# Editing a nanobody against a beta/gamma crystallin domain

The surface covered by this nanobody consisted mainly of two loops and their neighbouring strands. One loop was rich in small and hydroxyl-bearing residues, while the other presented an arginine between hydrophobic side chains. They belonged to the target, a Streptomyces killer toxin-like beta/gamma crystallin domain-containing protein from Cryptosporangium arvum.

Target sequence: MSRKFHGGRNGMRKPTTVALTIVAMALAVLGWQSPALAVNEVACGTRTDLAKAWDVSGTHCYANAGAMSINLTNVTRLCAGNNVVSWTVWPTATSATQLRQNRWQCNYDVRFVKATRVSIS

Starting nanobody sequence: QVQLQESGGGLVQAGGSLRLSCAASGTISSFYLMGWYRQAPGKERELVAGIFRGGSTYYADSVKSRFTISRDNAKNTVYLQMNSLKPEDTAVYYCAALSTYGNIRMYWGQGTQVTVSS

Here is the predicted structure of the unmutated complex.
């Protein structure tokens, strides 16, 4: 003997509670995708305080906190400038690792097939 | 300070074999990747073969099935067995080690010349 009362379509206003839950989840997702200052590529000029990468095509500089997808090939040098930086680098075509730099740190004489992400905190 | 010393380069006829050796002053099993790069005149230095700390290997497509990388932890030495050599394999071969412990660093040997005559 099990009596379970199932409310049919005349139950409580659960759609309102579900809508509030959806709004809260949407706000959390939107908050994580802030459109605020993200990392962007900038001209290097004469500055030494930028995150900087050297690849086959020349030099690339990055500013602002956040993260950015990049597509650098044959990376030979990485410098943090006045930033704490993490790079996704590929020592081989099939294996990635994270290279983390403190302020003013450089990694010279590297040979990474590619770099695919830069993160500045 | 890590030092890498290559040996085993030389002149060989096409179809021949060579074995390169790279002796390290540090414990080679602690490197994330050890491997061999080559540079022909006027070309970029390219990764030829690598062995990861966990023992898995990587080969460039141009050398796959002809070259074999191996490691002897007791001798702190990495080897590159090169078979079926072609004139296109002519280059300076560099041993390299990538450390990811602490600061990421890449260490290089002096290079050894491999010349494959037709």
């Amino acid at each position: 003997m099990s009596r379970k009362f199932h409310g049919g379509r005349n139950g409580m206003r659960k759609p309102t509670t579900v809508a509030l839950t959806i709004v809260a989840m949407a706000l959390a997702v939107l908050g994580w995708q802030s459109p605020a200052l993200a990392v962007n590529e900038v001209a290097c000029g004469t500055r030494t305080d930028l995150a900087k990468a050297w690849d086959v095509s020349g030099t690339h500089c990055y500013a602002n906190a956040g993260a950015m997808s990049i597509n650098l090939t044959n990376v030979t040098r990485l410098c943090a400038g006045n930033n704490v930086v993490s790079w996704t680098v590929w020592p081989t075509a099939t294996s990635a690792t994270q290279l983390r730099q403190n302020r003013w740190q450089c990694n010279y004489d590297v040979r990474f097939v590619k770099a695919t992400r830069v993160s500045i905190s | 300070q890590v030092q890498l010393q290559e040996s085993g380069g030389g002149l060989v006829q096409a179809g021949g074999s060579l074995r390169l050796s790279c002796a390290a002053s540090g414990t080679i099993s602690s490197f994330y990747l050890m491997g061999w790069y080559r540079q022909a005149p006027g070309k970029e230095r390219e990764l030829v073969a690598g062995i990861f700390r966990g023992g898995s290997t990587y080969y460039a497509d141009s050398v796959k099935s002809r070259f074999t990388i191996s490691r002897d932890n007791a001798k702190n030495t990495v080897y590159l067995q090169m078979n079926s050599l072609k004139p296109e394999d002519t280059a300076v071969y560099y041993c390299a080690a990538l450390s990811t412990y602490g600061n990421i660093r890449m260490y290089w040997g002096q290079g050894t010349q491999v010349t494959v005559s037709s």

All structures and binding effects described here were computed, and would need confirming by experiment. Residues are numbered sequentially along each chain rather than by an antibody scheme.

At the start, the target's Pro91 to Thr97 stretch met the binder's Tyr32 in CDR1, Phe52 and Tyr58 in CDR2, Leu98 in CDR3 and framework Leu47. The target's Asp109 to Phe112 stretch met CDR3 and the framework, including binder Tyr37 and Trp108. Each step edited the running best, initially this starting design.

## Step 1: Y32K

Taken on its own, Y32K appeared to disfavor binding in the prediction. The binder's Tyr32 had hydrogen-bonded to target Ser95 and rested against target Thr97. With lysine there, the complex could not be modelled reliably. A flexible, charged chain may have been a poor substitute for the phenolic ring, and tyrosine was kept.

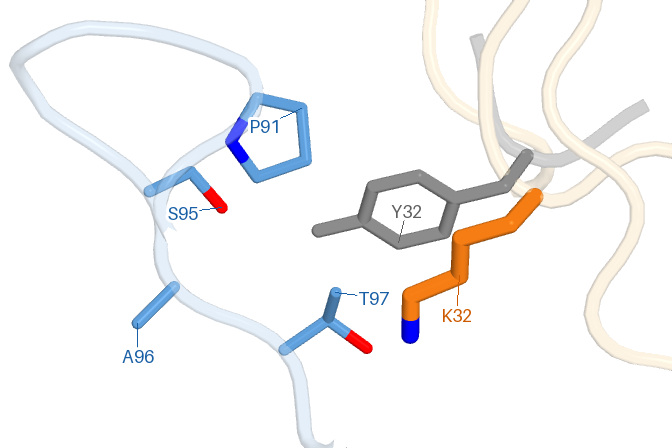
Y32K, with the old side chain in gray, the new one in orange, and target Pro91, Ser95, Ala96 and Thr97 in blue. Dashes in these pictures mark polar contacts in a single prediction; the text counts only contacts that most of the models share.

## Step 2: Y32F/Y58L

Y32F/Y58L was predicted to render the binder far less potent at binding the target. The first edit removed the hydroxyl available to target Ser95, and the second removed a ring lying against target Thr92 and Ala93. No dependable binding arrangement emerged, and the two effects could not be separated. Both edits were dropped.

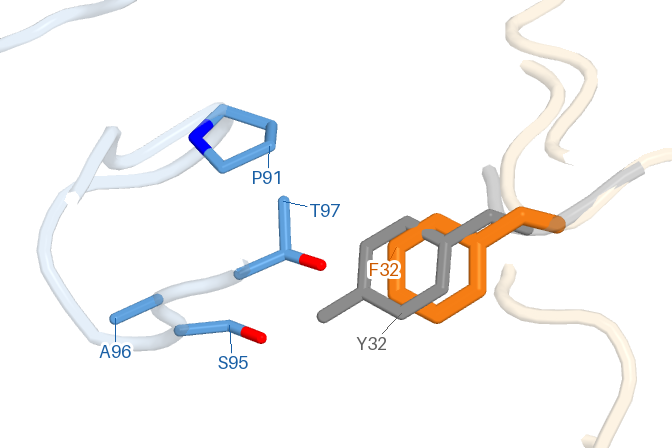
Y32F, overlaid on the earlier design's pose, near target Pro91, Ser95, Ala96 and Thr97.

## Step 3: M106F

In mutant M106F, predicted target binding was greatly enhanced. Met106 in CDR3 had touched target Val110 and Arg111. Phenylalanine kept both and also reached target Phe112, which binder Leu98 ceased to touch. A broad, rigid ring probably covered this patch better than a flexible chain. The variant became the running best.

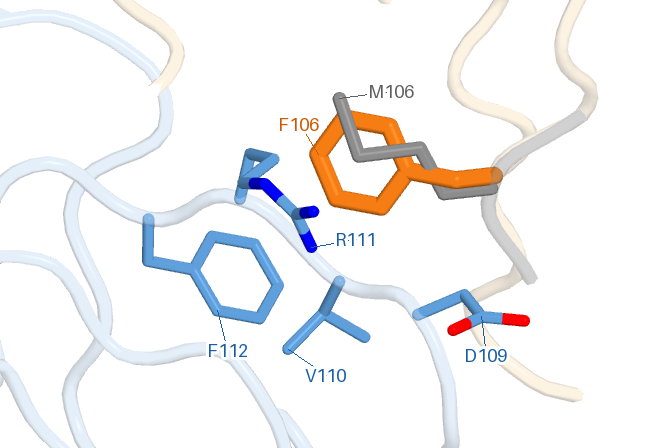
M106F beside target Asp109, Val110, Arg111 and Phe112.

## Step 4: Y101T/F106M

Carrying Y101T/F106M, the binder formed a modelled interaction weaker than that of the running best. CDR3 position 101 made no lasting target contact with either side chain. Restoring methionine at 106 handed target Phe112 back to binder Leu98. Given step 3, losing the phenylalanine was the likelier cause, and neither edit was kept.

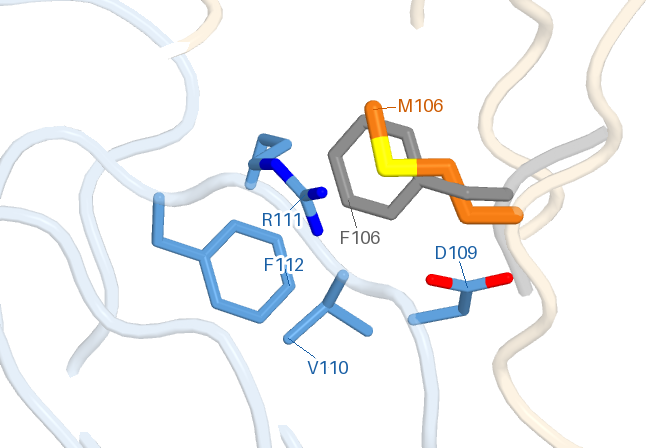
F106M beside target Asp109, Val110, Arg111 and Phe112.

## Step 5: Y32E/Y58N

The expected effect of Y32E/Y58N on affinity was strongly detrimental. Binder Tyr32 had bonded to target Ser95, and binder Tyr58 had covered target Thr92 and Ala93. With smaller polar residues replacing both rings, the binder could not be placed with confidence. Either edit could have been responsible, and both were discarded.

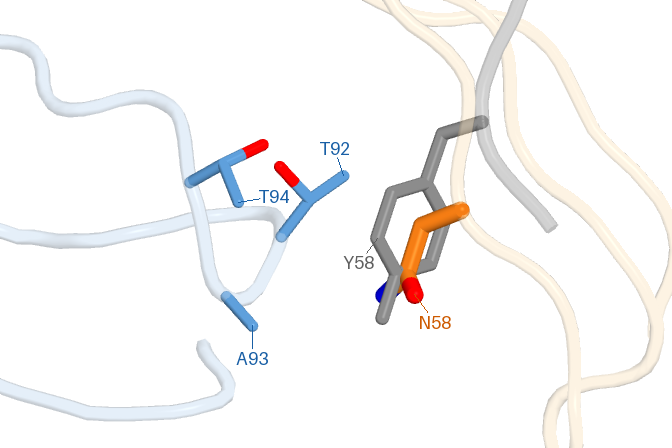
Y58N beside target Thr92, Ala93 and Thr94.

## Step 6: L98P

After L98P, binding to the target was sharply reduced, as far as prediction could tell. Binder Leu98 had leaned on target Pro91, whereas the variant found no convincing orientation. Proline restricts the backbone and lacks an amide hydrogen, so it may have distorted the base of CDR3. The edit was rejected.

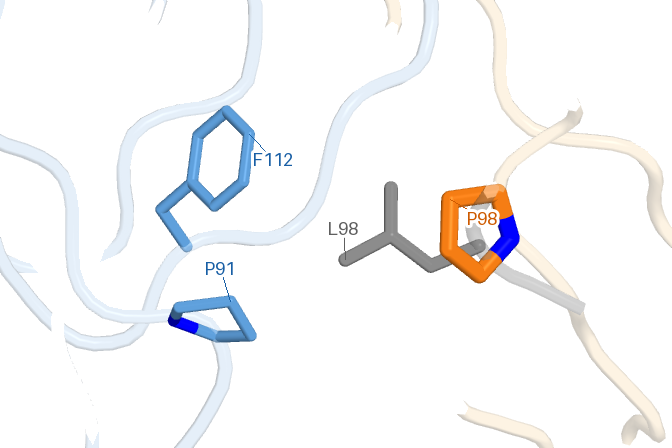
L98P, overlaid on the earlier design's pose, near target Pro91 and Phe112.

## Step 7: L33W/I104Y

Taken as a pair, L33W/I104Y appeared to disfavor predicted binding strongly. In CDR1, Trp33 added target Pro91 to the leucine's contact with target Thr92. In CDR3, Tyr104 added target Gln98 while retaining target Leu99 and a backbone hydrogen bond to target Asn107. Binder Tyr32 also touched target Thr97. These added contacts did not explain the loss, although two larger rings may have caused crowding. Neither was kept.

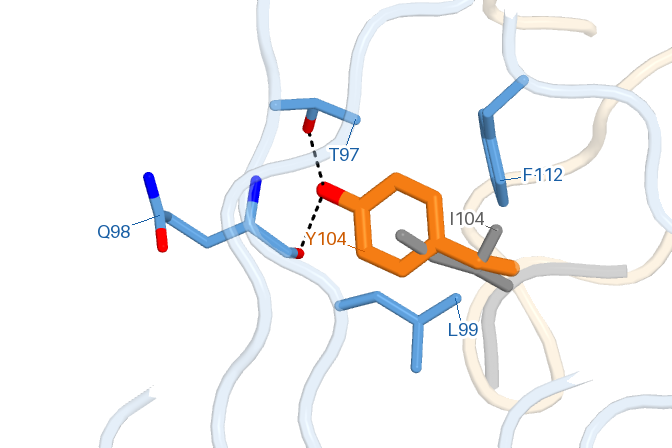
I104Y beside target Thr97, Gln98, Leu99 and Phe112.

## Step 8: Y58R

Y58R rendered the binder far less potent in the computed complex. Arginine still touched target Thr92 and gained a hydrogen bond to target Thr94, but gave up the tyrosine's contact with target Ala93. The new bond presumably could not pay for confining a long, positively charged chain against this loop. The running best was unchanged.

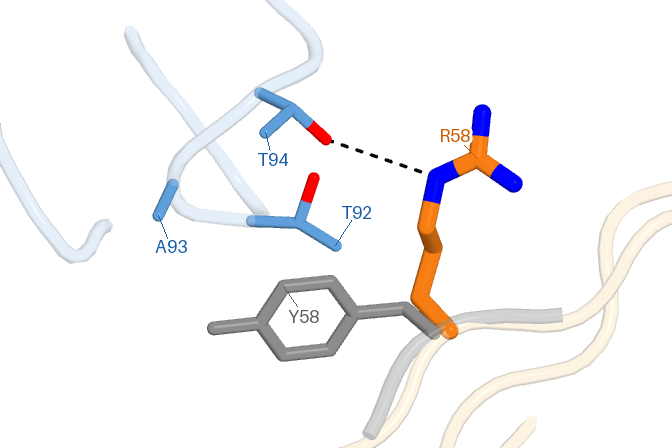
Y58R beside target Thr92, Ala93 and Thr94.

## Step 9: F106Y

In mutant F106Y, predicted target binding was essentially preserved. Tyrosine covered target Val110, Arg111 and Phe112 as phenylalanine had, and added a hydrogen bond to that arginine's backbone. A hydroxyl must give up bonds to water to make such a contact, which may have cancelled the gain. Phe106 stayed in the binder.

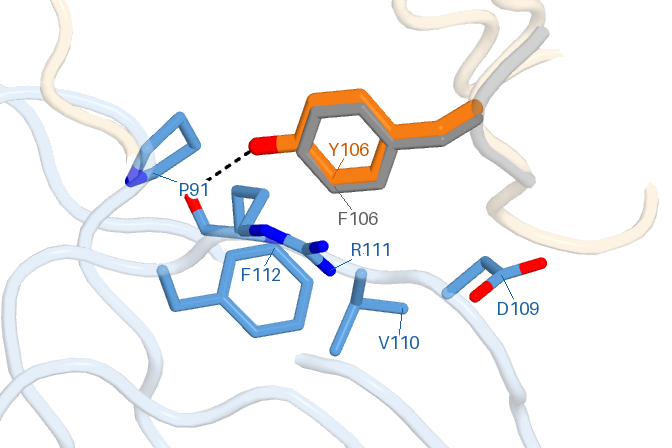
F106Y among target Pro91, Asp109, Val110, Arg111 and Phe112.

## Step 10: Y32N

Carrying Y32N, the binder formed a predicted interaction much weaker than that of the running best. The tyrosine had hydrogen-bonded to target Ser95, but asparagine yielded no trustworthy model of the complex. Together with the lysine result, this suggested that polarity alone could not replace the tyrosine's shape. The edit was dropped.

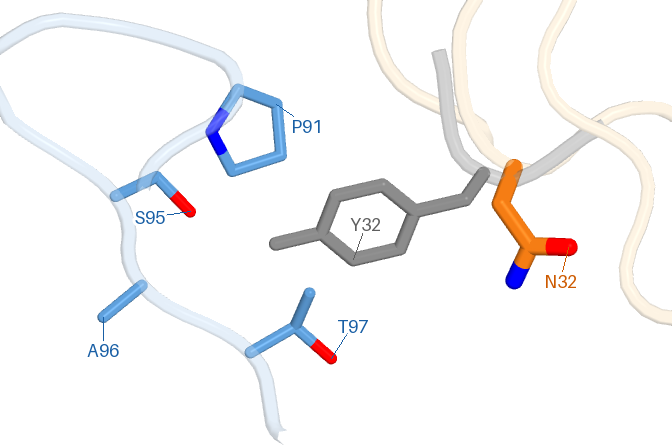
Y32N, overlaid on the earlier design's pose, near target Pro91, Ser95, Ala96 and Thr97.

## Step 11: F52H

The computed effect of F52H on affinity was severely detrimental. Phe52 in CDR2 had lain against target Thr92 and Ser95, whereas histidine held no consistent contact with the target. Its smaller, more polar ring seemed unable to supply the same packing, so phenylalanine was retained.

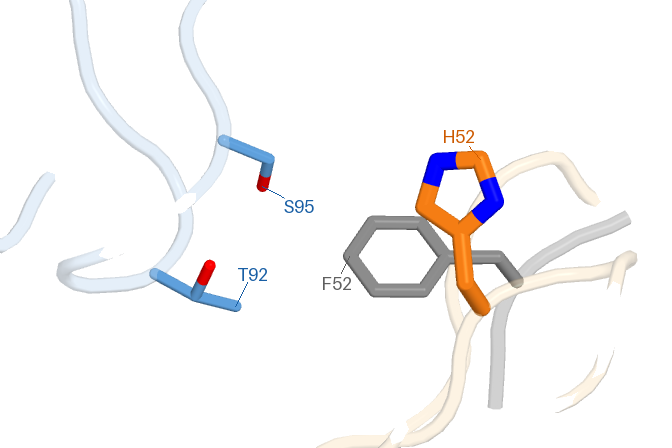
F52H beside target Thr92 and Ser95.

## Step 12: L98M

After L98M, binding to the target improved, at least in prediction. Methionine kept the leucine's contact with target Pro91 and also reached target Phe112, plausibly because its unbranched chain extended further. In the binder's framework, Glu44 gained a salt bridge and Arg45 a backbone hydrogen bond, both with target Arg111. This variant, also carrying M106F, became the running best.

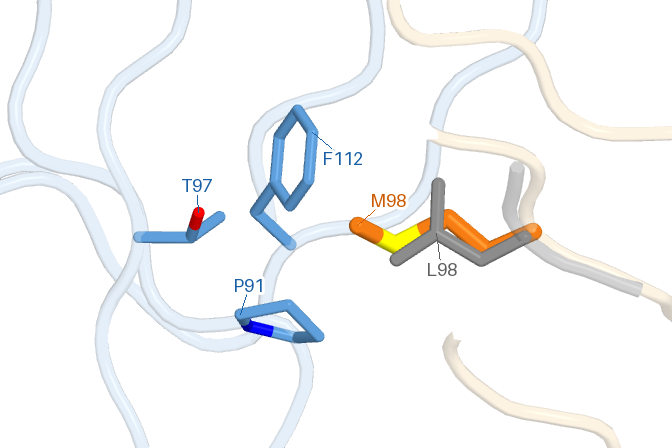
L98M beside target Pro91, Thr97 and Phe112.

## Step 13: L33R/F52H

Taken together, L33R/F52H appeared to disfavor binding heavily in the model. Binder Leu33 had only grazed target Pro91 and Thr92, while binder Phe52 had covered target Thr92 and Ser95. The variant's placement was too uncertain to assign new contacts. Since F52H had already been damaging alone, the arginine's share remained unknown. Both edits were discarded.

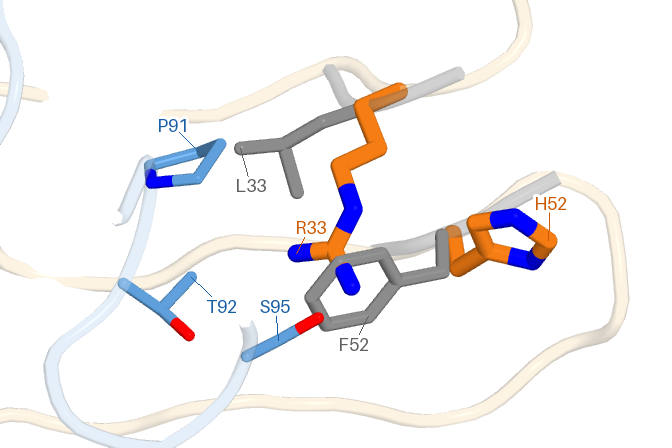
L33R/F52H, overlaid on the earlier design's pose, near target Pro91, Thr92 and Ser95.

## Step 14: Y58R

Y58R, now tried alongside Met98, rendered the binder less potent in the prediction. Arginine touched target Thr92 and hydrogen-bonded to target Thr94 and Ser95, but again lost target Ala93. Binder Tyr32 also lost its bond to that serine, so the arginine seemed partly to replace an existing interaction. It was not carried forward.

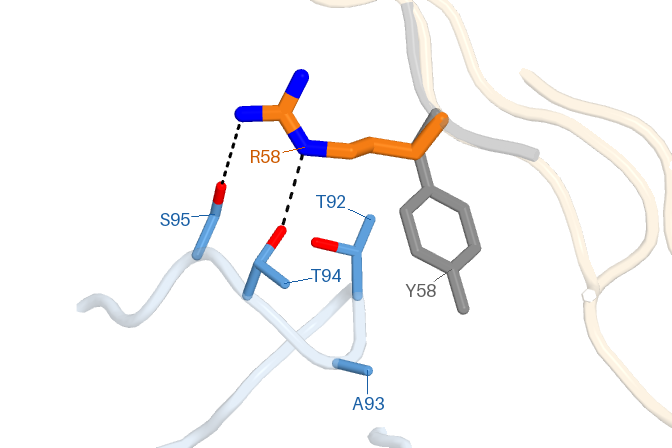
Y58R beside target Thr92, Ala93, Thr94 and Ser95.

## Step 15: M34V/Y58D

In mutant M34V/Y58D, modelled target binding was enhanced. CDR1 position 34 had no persistent target contact before or after. Where binder Tyr58 had rested on target Thr92 and Ala93, aspartate nestled against target Thr92 and Thr94, hydrogen-bonding to both and to the latter's backbone. A short carboxylate seemed well matched to these hydroxyl and amide donors.

Elsewhere, binder Arg45 gained a backbone hydrogen bond to target Asn74 and binder Leu47 reached target Val113, while binder Tyr32 lost its bond to target Ser95. An indirect contribution from M34V could not be excluded, and both edits entered the running best.

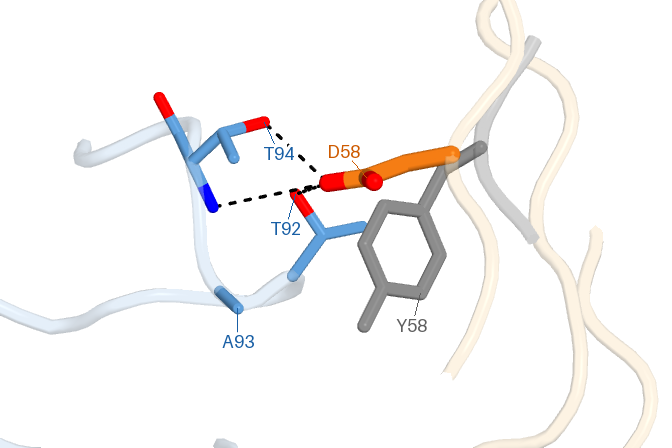
Y58D beside target Thr92, Ala93 and Thr94.

## Step 16: D58G

Carrying D58G, the binder formed a computed interaction far weaker than that of the running best. Glycine lost the contacts with target Thr92 and Thr94, and binder Arg45 lost its bond to target Asn74, although binder Tyr32 regained target Ser95. Because binder Val34 was still present, this comparison pointed to the value of the aspartate itself, which was kept.

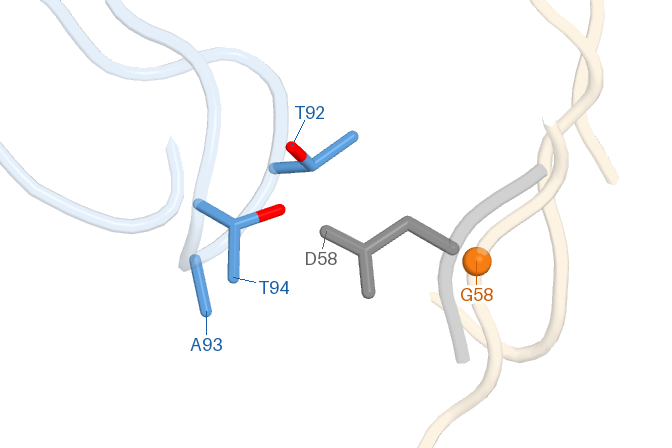
D58G beside target Thr92, Ala93 and Thr94.

## Step 17: I104F

The expected effect of I104F on affinity was detrimental. Phenylalanine preserved the contact with target Leu99 and the backbone bond to target Asn107, and additionally touched target Thr97, Gln98 and Phe112. As in step 7, the contacts did not account for the decline. A ring may have fitted less comfortably against this strand, and isoleucine remained.

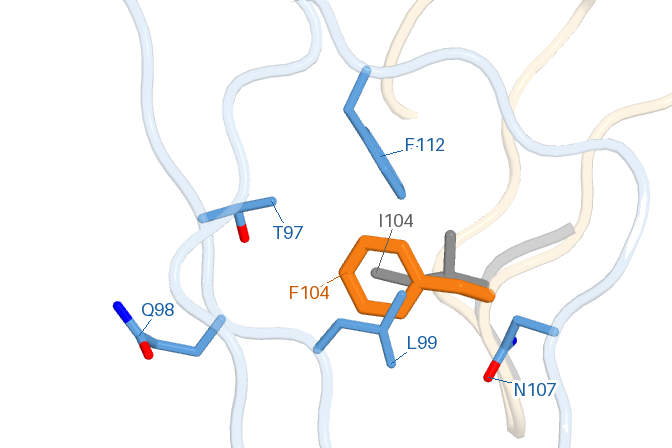
I104F among target Thr97, Gln98, Leu99, Asn107 and Phe112.

## Step 18: N103S

After N103S, binding to the target was about unchanged, so far as the model indicated. Asn103 in CDR3 had hydrogen-bonded to target Gln105, whereas the shorter serine merely brushed target Asn107. The lost bond had apparently contributed little, perhaps because water could replace it. The running best kept asparagine.

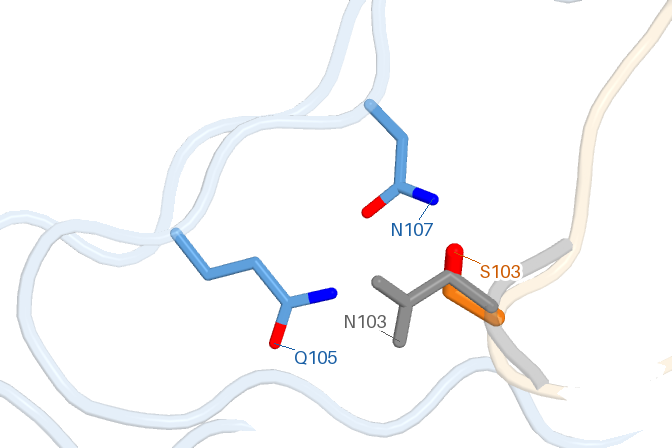
N103S beside target Gln105 and Asn107.

## Step 19: F52Y

Taken on its own, F52Y appeared to be neutral for predicted binding. Tyrosine maintained the packing against target Thr92 and Ser95 and added a hydrogen bond to that threonine, while binder Asp58 gained one to the backbone of target Ala93. The six-membered ring seemed to matter more than the extra bonds, and phenylalanine was left in place.

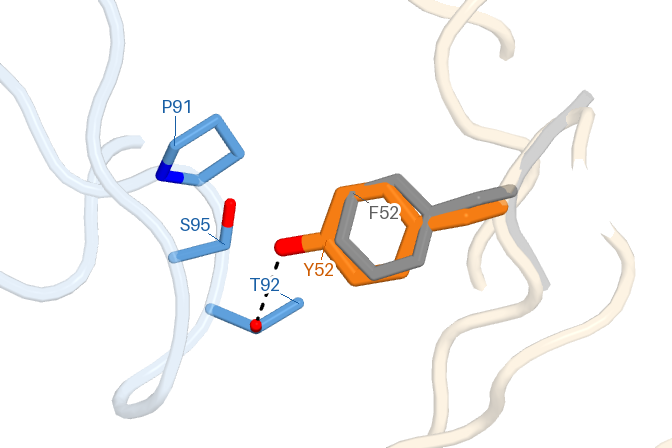
F52Y beside target Pro91, Thr92 and Ser95.

## What the target wants from a binder

The overall best design emerged at step 15 and carried M34V/Y58D/L98M/M106F. Its predicted binding was far better than that of the starting nanobody, and its interface was modelled with confidence.

Final sequence: QVQLQESGGGLVQAGGSLRLSCAASGTISSFYLVGWYRQAPGKERELVAGIFRGGSTDYADSVKSRFTISRDNAKNTVYLQMNSLKPEDTAVYYCAAMSTYGNIRFYWGQGTQVTVSS

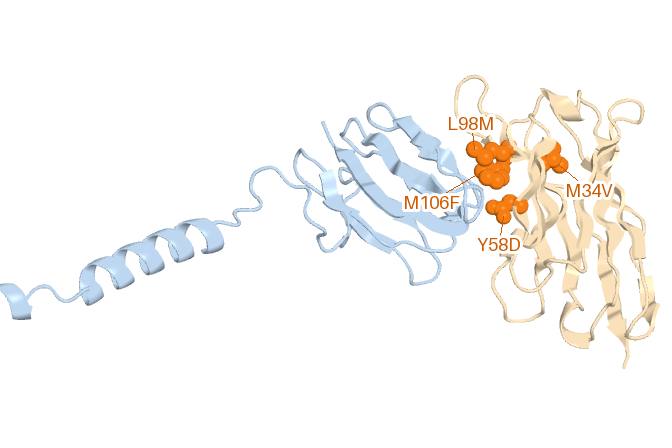
The whole final complex, with the target in pale blue, the binder in pale orange and the side chains that differ from the start as orange spheres.

Around target Pro91, Val110, Arg111 and Phe112, the predictions favored hydrophobic coverage: a flexible methionine at binder position 98 and a phenylalanine or tyrosine at 106. The binder's Tyr37, Arg45 and Trp108 also surrounded target Arg111, although they were never varied.

Along the target's Thr92 to Ser95 loop, the predictions favored a short hydrogen-bond acceptor, aspartate, at binder position 58, tested only alongside Val34, and a phenylalanine or tyrosine at 52. They also favored keeping binder Tyr32, since every variant that replaced it fared worse, even though its bond to target Ser95 was absent from the final design. Binder position 104 did best with isoleucine, while 103 tolerated serine.

The binder residues to avoid, on these predictions, were lysine or asparagine at 32, histidine at 52, arginine or glycine at 58, proline at 98 and aromatic rings at 104. Extra contacts alone were an unreliable guide, and the predictions favored side chains whose size and chemistry suited the patch they faced.